Student: The target is ribosome-binding factor A from Schleiferiaceae: MKANRVARVESFLQEEFGSLFQKIGKNTFPGVLISVTAVKITPDLSIARIYLSVFPYEKHKDVKLYLDENYVAIKQEAAKLVGKHLRIMPDLHFLIDEAFEKEAEIDKLLKEGGENPIK

The starting nanobody, numbered sequentially along its chain, is: DVQLVESGGGLVQPGGSLRLSCAASESIYKIPFIAWYRQGPGEQRELVAVIDSQGNTNYADSVKGRFTISRDNAKNMVYLLMSNLRPEDTAVYYCNRNGRPPWGQGTQVTVSS

Structure prediction before any mutation:
Amino acid sequence: MKANRVARVESFLQEEFGSLFQKIGKNTFPGVLISVTAVKITPDLSIARIYLSVFPYEKHKDVKLYLDENYVAIKQEAAKLVGKHLRIMPDLHFLIDEAFEKEAEIDKLLKEGGENPIK
Amino acid sequence: DVQLVESGGGLVQPGGSLRLSCAASESIYKIPFIAWYRQGPGEQRELVAVIDSQGNTNYADSVKGRFTISRDNAKNMVYLLMSNLRPEDTAVYYCNRNGRPPWGQGTQVTVSS
Repeated sequence: MKANRVARVESFLQEEFGSLFQKIGKNTFPGVLISVTAVKITPDLSIARIYLSVFPYEKHKDVKLYLDENYVAIKQEAAKLVGKHLRIMPDLHFLIDEAFEKEAEIDKLLKEGGENPIK
Repeated sequence: DVQLVESGGGLVQPGGSLRLSCAASESIYKIPFIAWYRQGPGEQRELVAVIDSQGNTNYADSVKGRFTISRDNAKNMVYLLMSNLRPEDTAVYYCNRNGRPPWGQGTQVTVSS
């Protein structure tokens, strides 16, 4: 039963954070889309990991810096969106989806095997 | 990697409409962004429209109000509905995930009398 509750909370948070980050992109980063690709929350609901993708990707460091510098304000905005549905606001961890870009870089290096400097 | 194949281009009169299709080789529901680009004669490729997995969109100023990007996850398709076409919309149109190679063959749109 905890797995079903966790999944429902993750889906709810993904929808609400999707709206929040759409506003942030529009208001703070004109021409940038910020997409919530996944939410992973601990079973006790104390920590939520919010996975984000940024388009164009080159803006991801600016977005990450903004989130880090404005964490308290963003958490307060998030609490207004979800506070009626969660008794305790989880700690938020924002992760820019560098795994896909790192996988693409690794694949590029392997694809250039005849030019692979590590071999 | 997901392959994206463009289709639906053609010759159309000014003021006309055309719908471009972007067919994906794999499921697109996990792909955060799919975008349309275009490259006119002697021009650099430019972003036209982008859609994320939640349906949020951005458009180049030159096409706002005339073009609509949409996605159909069940069919693994992204569309660009182009309305009120102008001669300056003439270009090869490409769909792409991140604005980087590899690029598809594209689909030619020509707006002429």

Tutor: Every structure and every effect on binding here is computed, not measured.

Student: Binder D52, in CDR2, only grazes target L33 and S35. How does D52V compare with the starting design in affinity?

Tutor: It is predicted to fall short, so the start remains our working design. No reliable pose emerges, but this spot beside the target's strand may prefer a polar side chain.

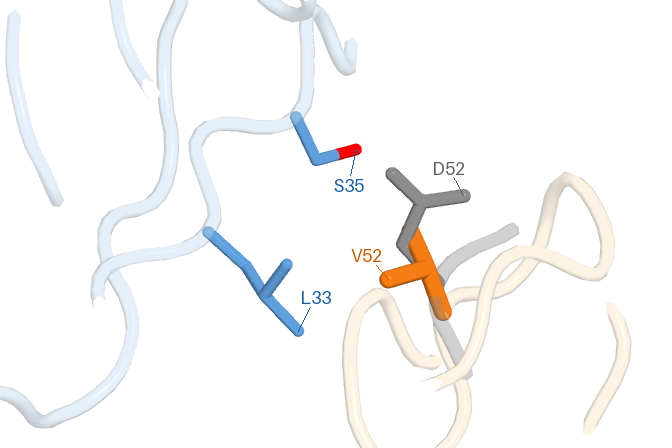
D52V beside target L33 and S35, with the old side chain gray, the new one orange and target residues blue. These views use one predicted model apiece and draw its polar contacts as dashes; the discussion ignores those that don't recur across predictions.

Student: Binder V50, also in CDR2, rests on target L33 and F55. If I introduce V50A+D52L, does binding go down?

Tutor: Yes, predicted binding drops sharply, and the pose is uncertain. Alanine may leave a hydrophobic contact unfilled, though either swap could be responsible.

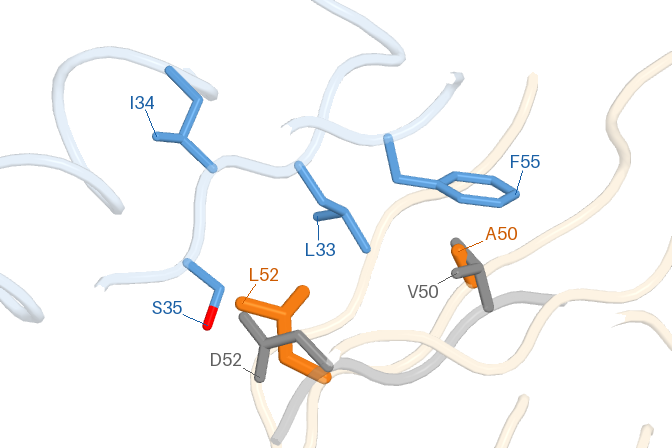
V50A+D52L with target L33, I34, S35 and F55.

Student: Binder N58, in CDR2, lies against target L33. With N58G, would binding suffer?

Tutor: Yes, badly, in the prediction. There is no dependable pose, but removing the side chain may both cost that contact and loosen the backbone.

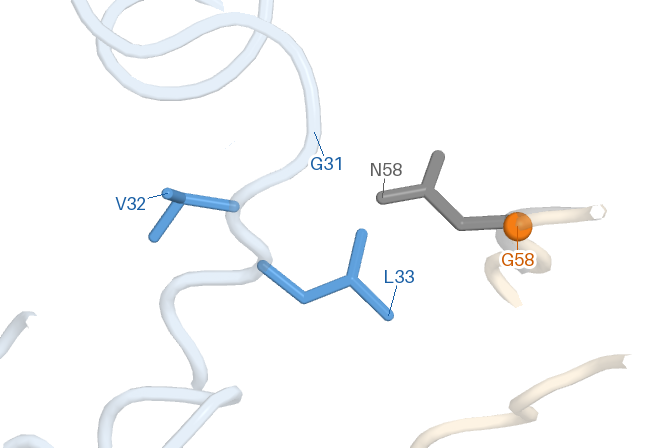
N58G with target G31, V32 and L33.

Student: In CDR2, binder N56 touches target Q22, while D52 skims target L33 and S35. Up, down, or flat after D52N+N56F?

Tutor: Predicted binding goes up, and both swaps enter the working design. Binder N52 meets target L33 and hydrogen-bonds to the I34 backbone, while binder F56 lies on target S19 and Q22. Binder P32 also gains target F100, and binder F33 gains target I34. An amide can donate a hydrogen bond where aspartate cannot, and a ring can cover more helix, so either swap may help.

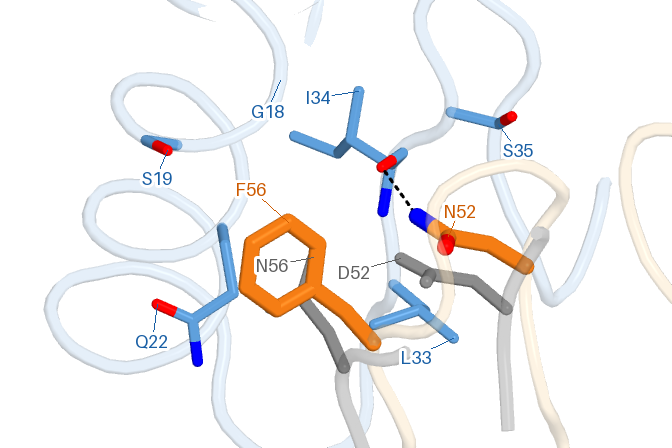
D52N+N56F with target G18, S19, Q22, L33, I34 and S35.

Student: Binder N98, in CDR3, brushes target F100, E101 and A104. Would N98T give me a better binder?

Tutor: No, an equivalent one is expected, so we keep N98. Threonine settles against target F100, but binder R97 loses its salt bridge to target E103, perhaps cancelling the gain.

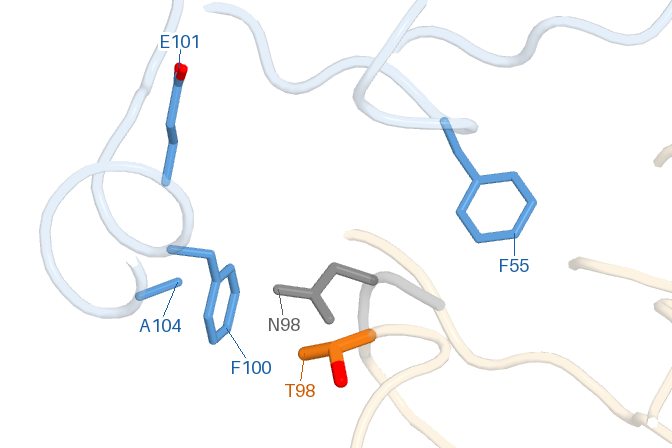
N98T with target F55, F100, E101 and A104.

Student: Binder K30, in CDR1, has no lasting contact, and V50 sits on target L33 and F55. Is K30Y+V50W deleterious?

Tutor: Yes, it is predicted to be severely so, with no convincing pose. Tryptophan may be too bulky for valine's space, although the swaps aren't separated.

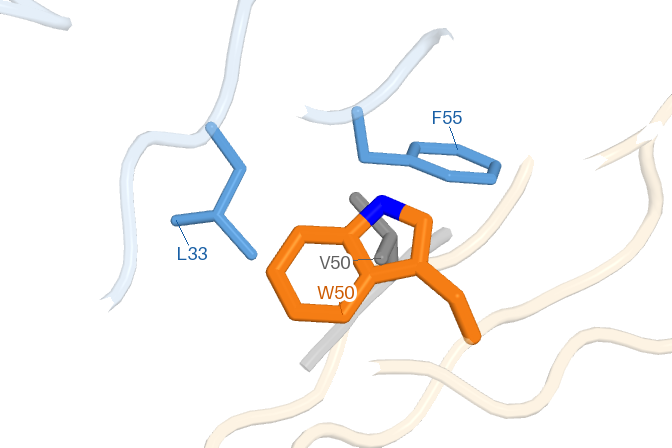
V50W with target L33 and F55.

Student: In CDR1, binder P32 touches target T37, S53 and F100, and binder F33 covers target L33 to S35 and S53 to F55. How does P32E+F33G compare with the working design?

Tutor: Its modelled binding falls far short, and its placement is unclear. Losing both rings probably strips away central packing, with a charge added besides.

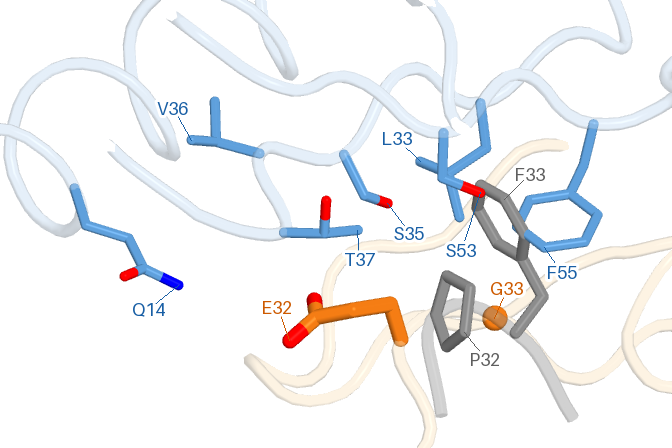
P32E+F33G with target L33, S35, T37, S53 and F55 among the residues drawn.

Student: Binder F56 lies on target S19 and Q22, and its CDR2 neighbor T57 hardly reaches target L33. If I introduce F56L+T57S, does binding go down?

Tutor: Yes, a large drop is predicted. Leucine touches target Q22 and L33 but leaves S19, while serine remains marginal. Losing the flat ring against the helix may matter, but T57S could contribute.

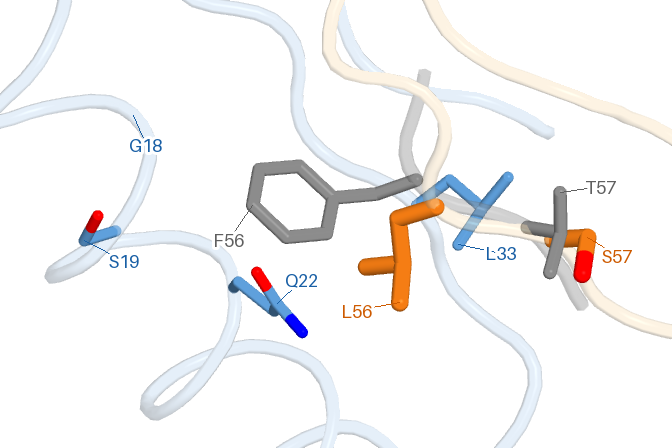
F56L+T57S with target G18, S19, Q22 and L33.

Student: Binder N58 now only skims target G31, V32 and L33. Would binding suffer with N58Y?

Tutor: Yes, it is expected to. Tyrosine leans on target G31, while the salt bridge from binder R97 to target E103 disappears. Since glycine also loses, a medium-sized side chain may fit best.

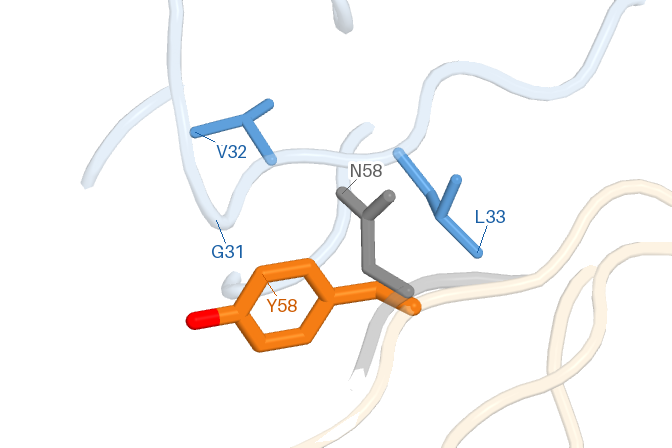
N58Y with target G31, V32 and L33.

Student: Binder P32 nestles against target T37, S53 and F100. Up, down, or flat after P32G?

Tutor: Far down, by prediction. Glycine makes a backbone hydrogen bond to target S35, but the packing goes, as does binder R97's salt bridge to target E103. Proline likely supplies both contact surface and loop rigidity.

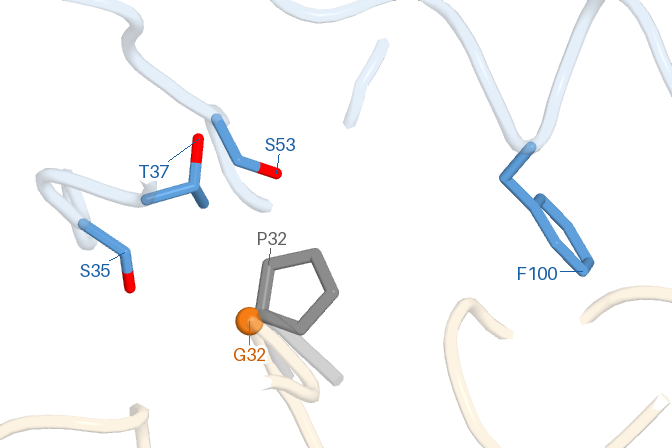
P32G with target S35, T37, S53 and F100.

Student: Binder V50 contacts target L33 and F55, and the binder's own S53, in CDR2, hydrogen-bonds to target S35. Would V50Q+S53N give me a better binder?

Tutor: No, a much worse one is predicted, without a trustworthy pose. A polar glutamine may suit that hydrophobic patch poorly, though this pair alone cannot assign blame.

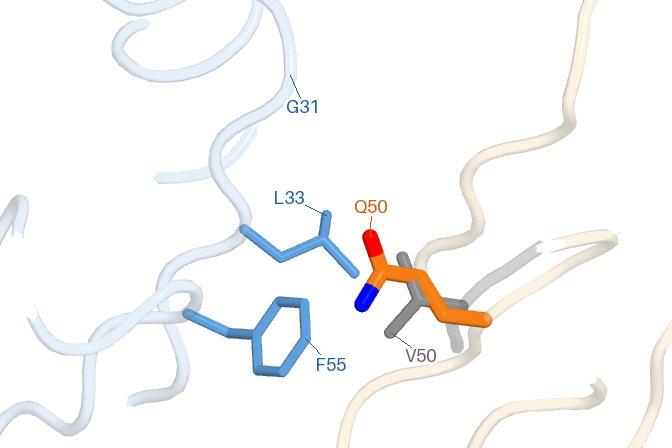
V50Q with target G31, L33 and F55.

Student: Is F56P deleterious, replacing the binder's ring on target S19 and Q22?

Tutor: Yes, strongly, in the prediction, and no clear pose results. Proline removes the aromatic surface and restricts the backbone, which may distort CDR2.

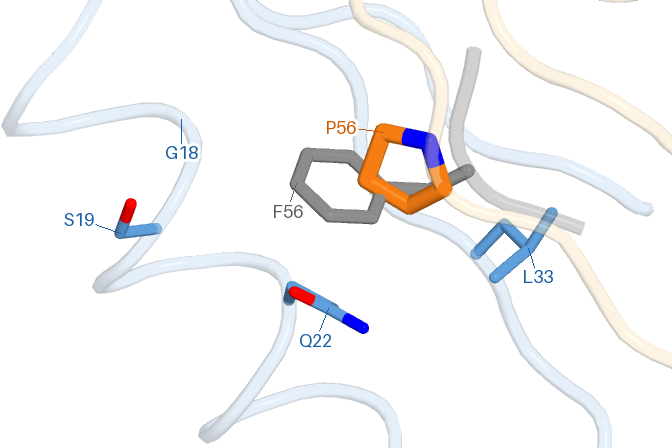
F56P with target G18, S19, Q22 and L33.

Student: Binder S53 still has its hydrogen bond to target S35. How does S53N alone compare with the working design?

Tutor: It is predicted to outperform it, and we carry it forward. Asparagine keeps that bond and adds one to the backbone of target V36, while binder N52 gains one to target S35. The longer amide seems to reach the strand better. This also points to V50Q as the trouble in the earlier pair.

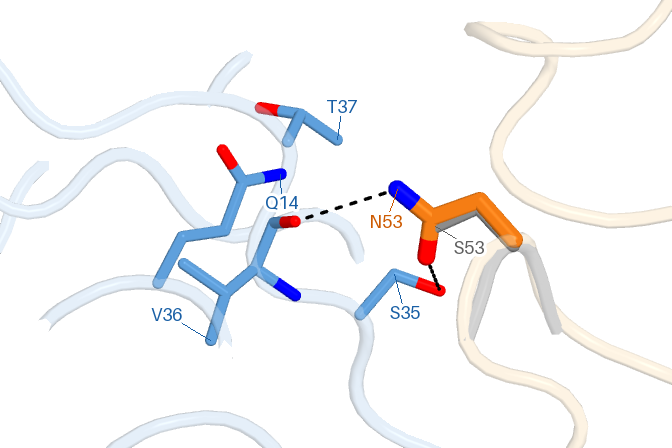
S53N with target Q14, S35, V36 and T37.

Student: Binder G99, in CDR3, makes no regular contact. If I introduce G99D, does binding go down?

Tutor: No, computed binding holds steady, and G99 stays. Aspartate finds no partner either, which may explain the tolerance, although binder R100 now touches target A104.

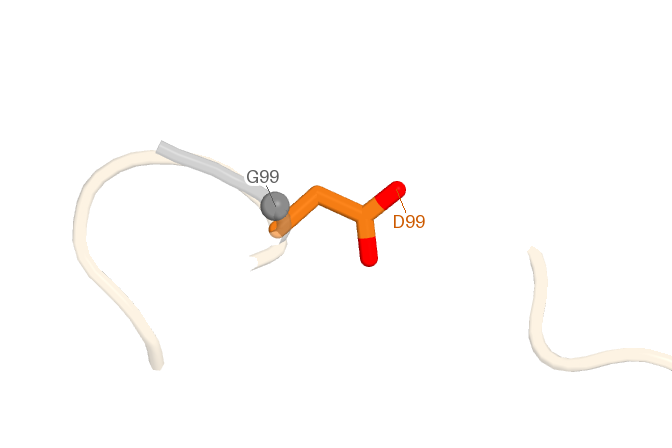
G99D, with no target residue near enough to draw.

Student: Binder F33 spans target L33 to S35 and S53 to F55. Would binding suffer with F33I?

Tutor: Yes, the predicted loss is large. Isoleucine retains only target L33 and F55. Binder P32 and N53 lose hydrogen bonds to target S35, and binder N52 loses its bond to target I34. The broad ring apparently helps seat its neighbors, so hydrophobicity alone seems insufficient.

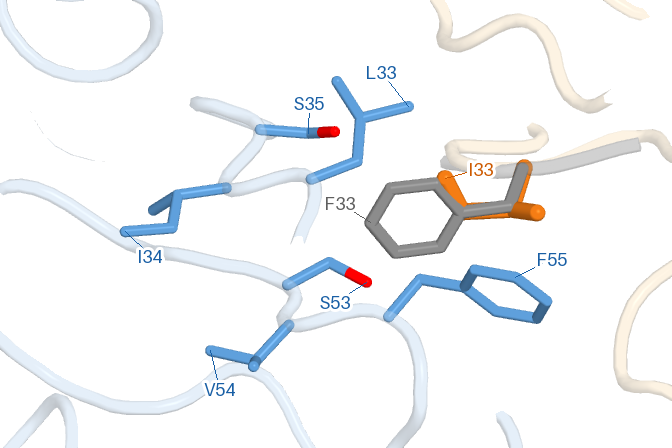
F33I with target L33, I34, S35, S53, V54 and F55.

Student: Binder K30 has no steady partner, while N53 bonds to target S35 and V36. Up, down, or flat after K30Y+N53R?

Tutor: Far down, as modelled. Tyrosine stays unengaged. Arginine bonds through its backbone to target S35 and reaches the T37 backbone instead of V36. Binder N52 and Q54 lose bonds to target S35 and Q14, respectively, though binder D1 no longer sits near the like charge of target E103. Arginine may upset the CDR2 network, but K30Y isn't tested alone.

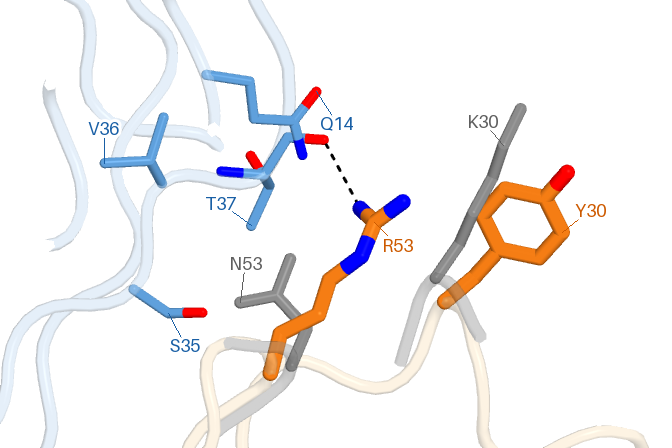
K30Y+N53R with target Q14, S35, V36 and T37.

Student: Binder P102, in CDR3, has no persistent contact. Would P102E give me a better binder?

Tutor: Yes, a better one is predicted, and it becomes the working design. Glutamate has no persistent contact either. Binder P101 gains target A104, while binder R100 loses a salt bridge to target E101. The loop may shift, but the contacts don't clearly explain the gain.

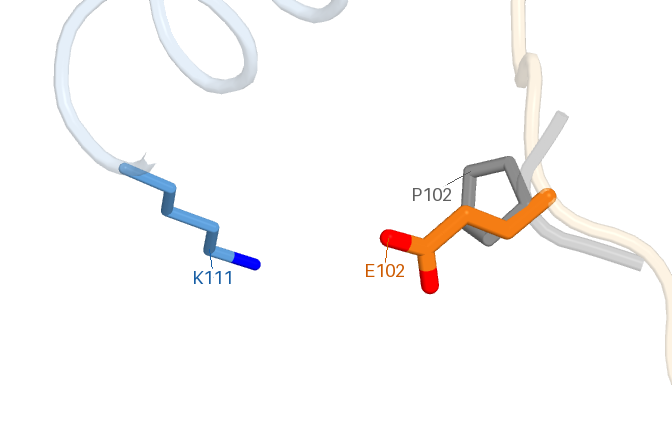
P102E with target K111.

Student: Binder R97, in CDR3, rests against target F100. Is R97F deleterious?

Tutor: Yes, predicted binding weakens. Phenylalanine fails to hold that contact, and binder P32 loses target T37. Binder F56 gains target G18 and S19, and binder N98 gains target F55, evidently without compensating. Arginine's flexible reach may be what counts.

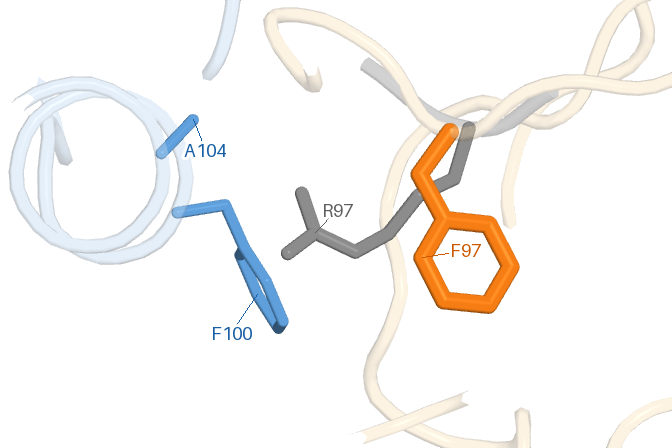
R97F with target F100 and A104.

Student: Binder T57 just brushes target L33. How does T57M compare with the working design?

Tutor: It matches it closely in predicted affinity, so T57 stays. Methionine is equally peripheral, which may be why, even though binder Q54 gains a bond to the target V36 backbone and binder F56 reaches target G18.

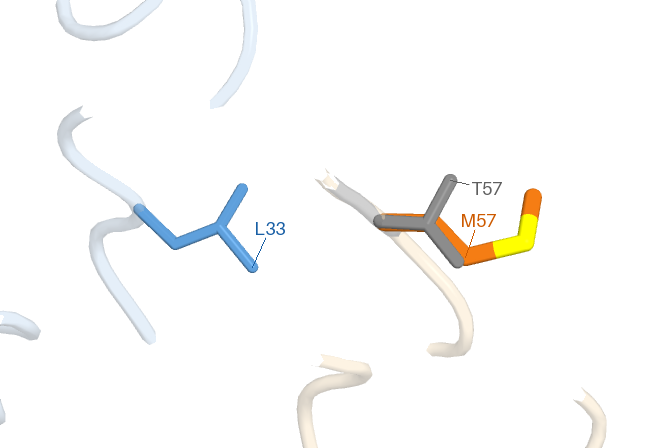
T57M with target L33.

Student: Which design comes out best across these rounds?

Tutor: The one carrying D52N+S53N+N56F+P102E. It is predicted to bind far better than the start, with a confidently modelled interface: DVQLVESGGGLVQPGGSLRLSCAASESIYKIPFIAWYRQGPGEQRELVAVINNQGFTNYADSVKGRFTISRDNAKNMVYLLMSNLRPEDTAVYYCNRNGRPEWGQGTQVTVSS

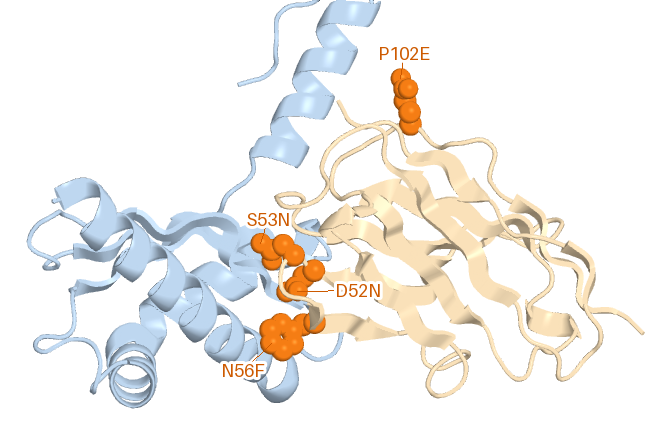
The final complex, with the target pale blue, the binder pale orange and side chains that differ from the start as orange spheres.

Student: So what does this target want from a binder?

Tutor: The predictions favor a closely fitted hydrophobic center. Binder F33 spreads across the target's strands, V50 meets target L33 and F55, framework L47 adds to the cover of target F55, and binder P32 fits against target T37, S53 and F100.

Beside it, they favor neutral amides at binder 52 and 53, hydrogen-bonding along target I34 to V36. They also favor a ring at binder 56 against target Q22, though its gain is never separated from that of D52N. Binder N58 on target L33 and binder R97 on target F100 are worth keeping, and glutamate is preferred to proline at binder 102 for unclear reasons.

They argue against shrinking binder P32 or F33, putting an aliphatic side chain at 52 or proline at 56, and using glycine or tyrosine at 58. On the evidence of paired swaps, also avoid arginine at 53, leucine at 56, and smaller, bulkier or polar replacements for V50.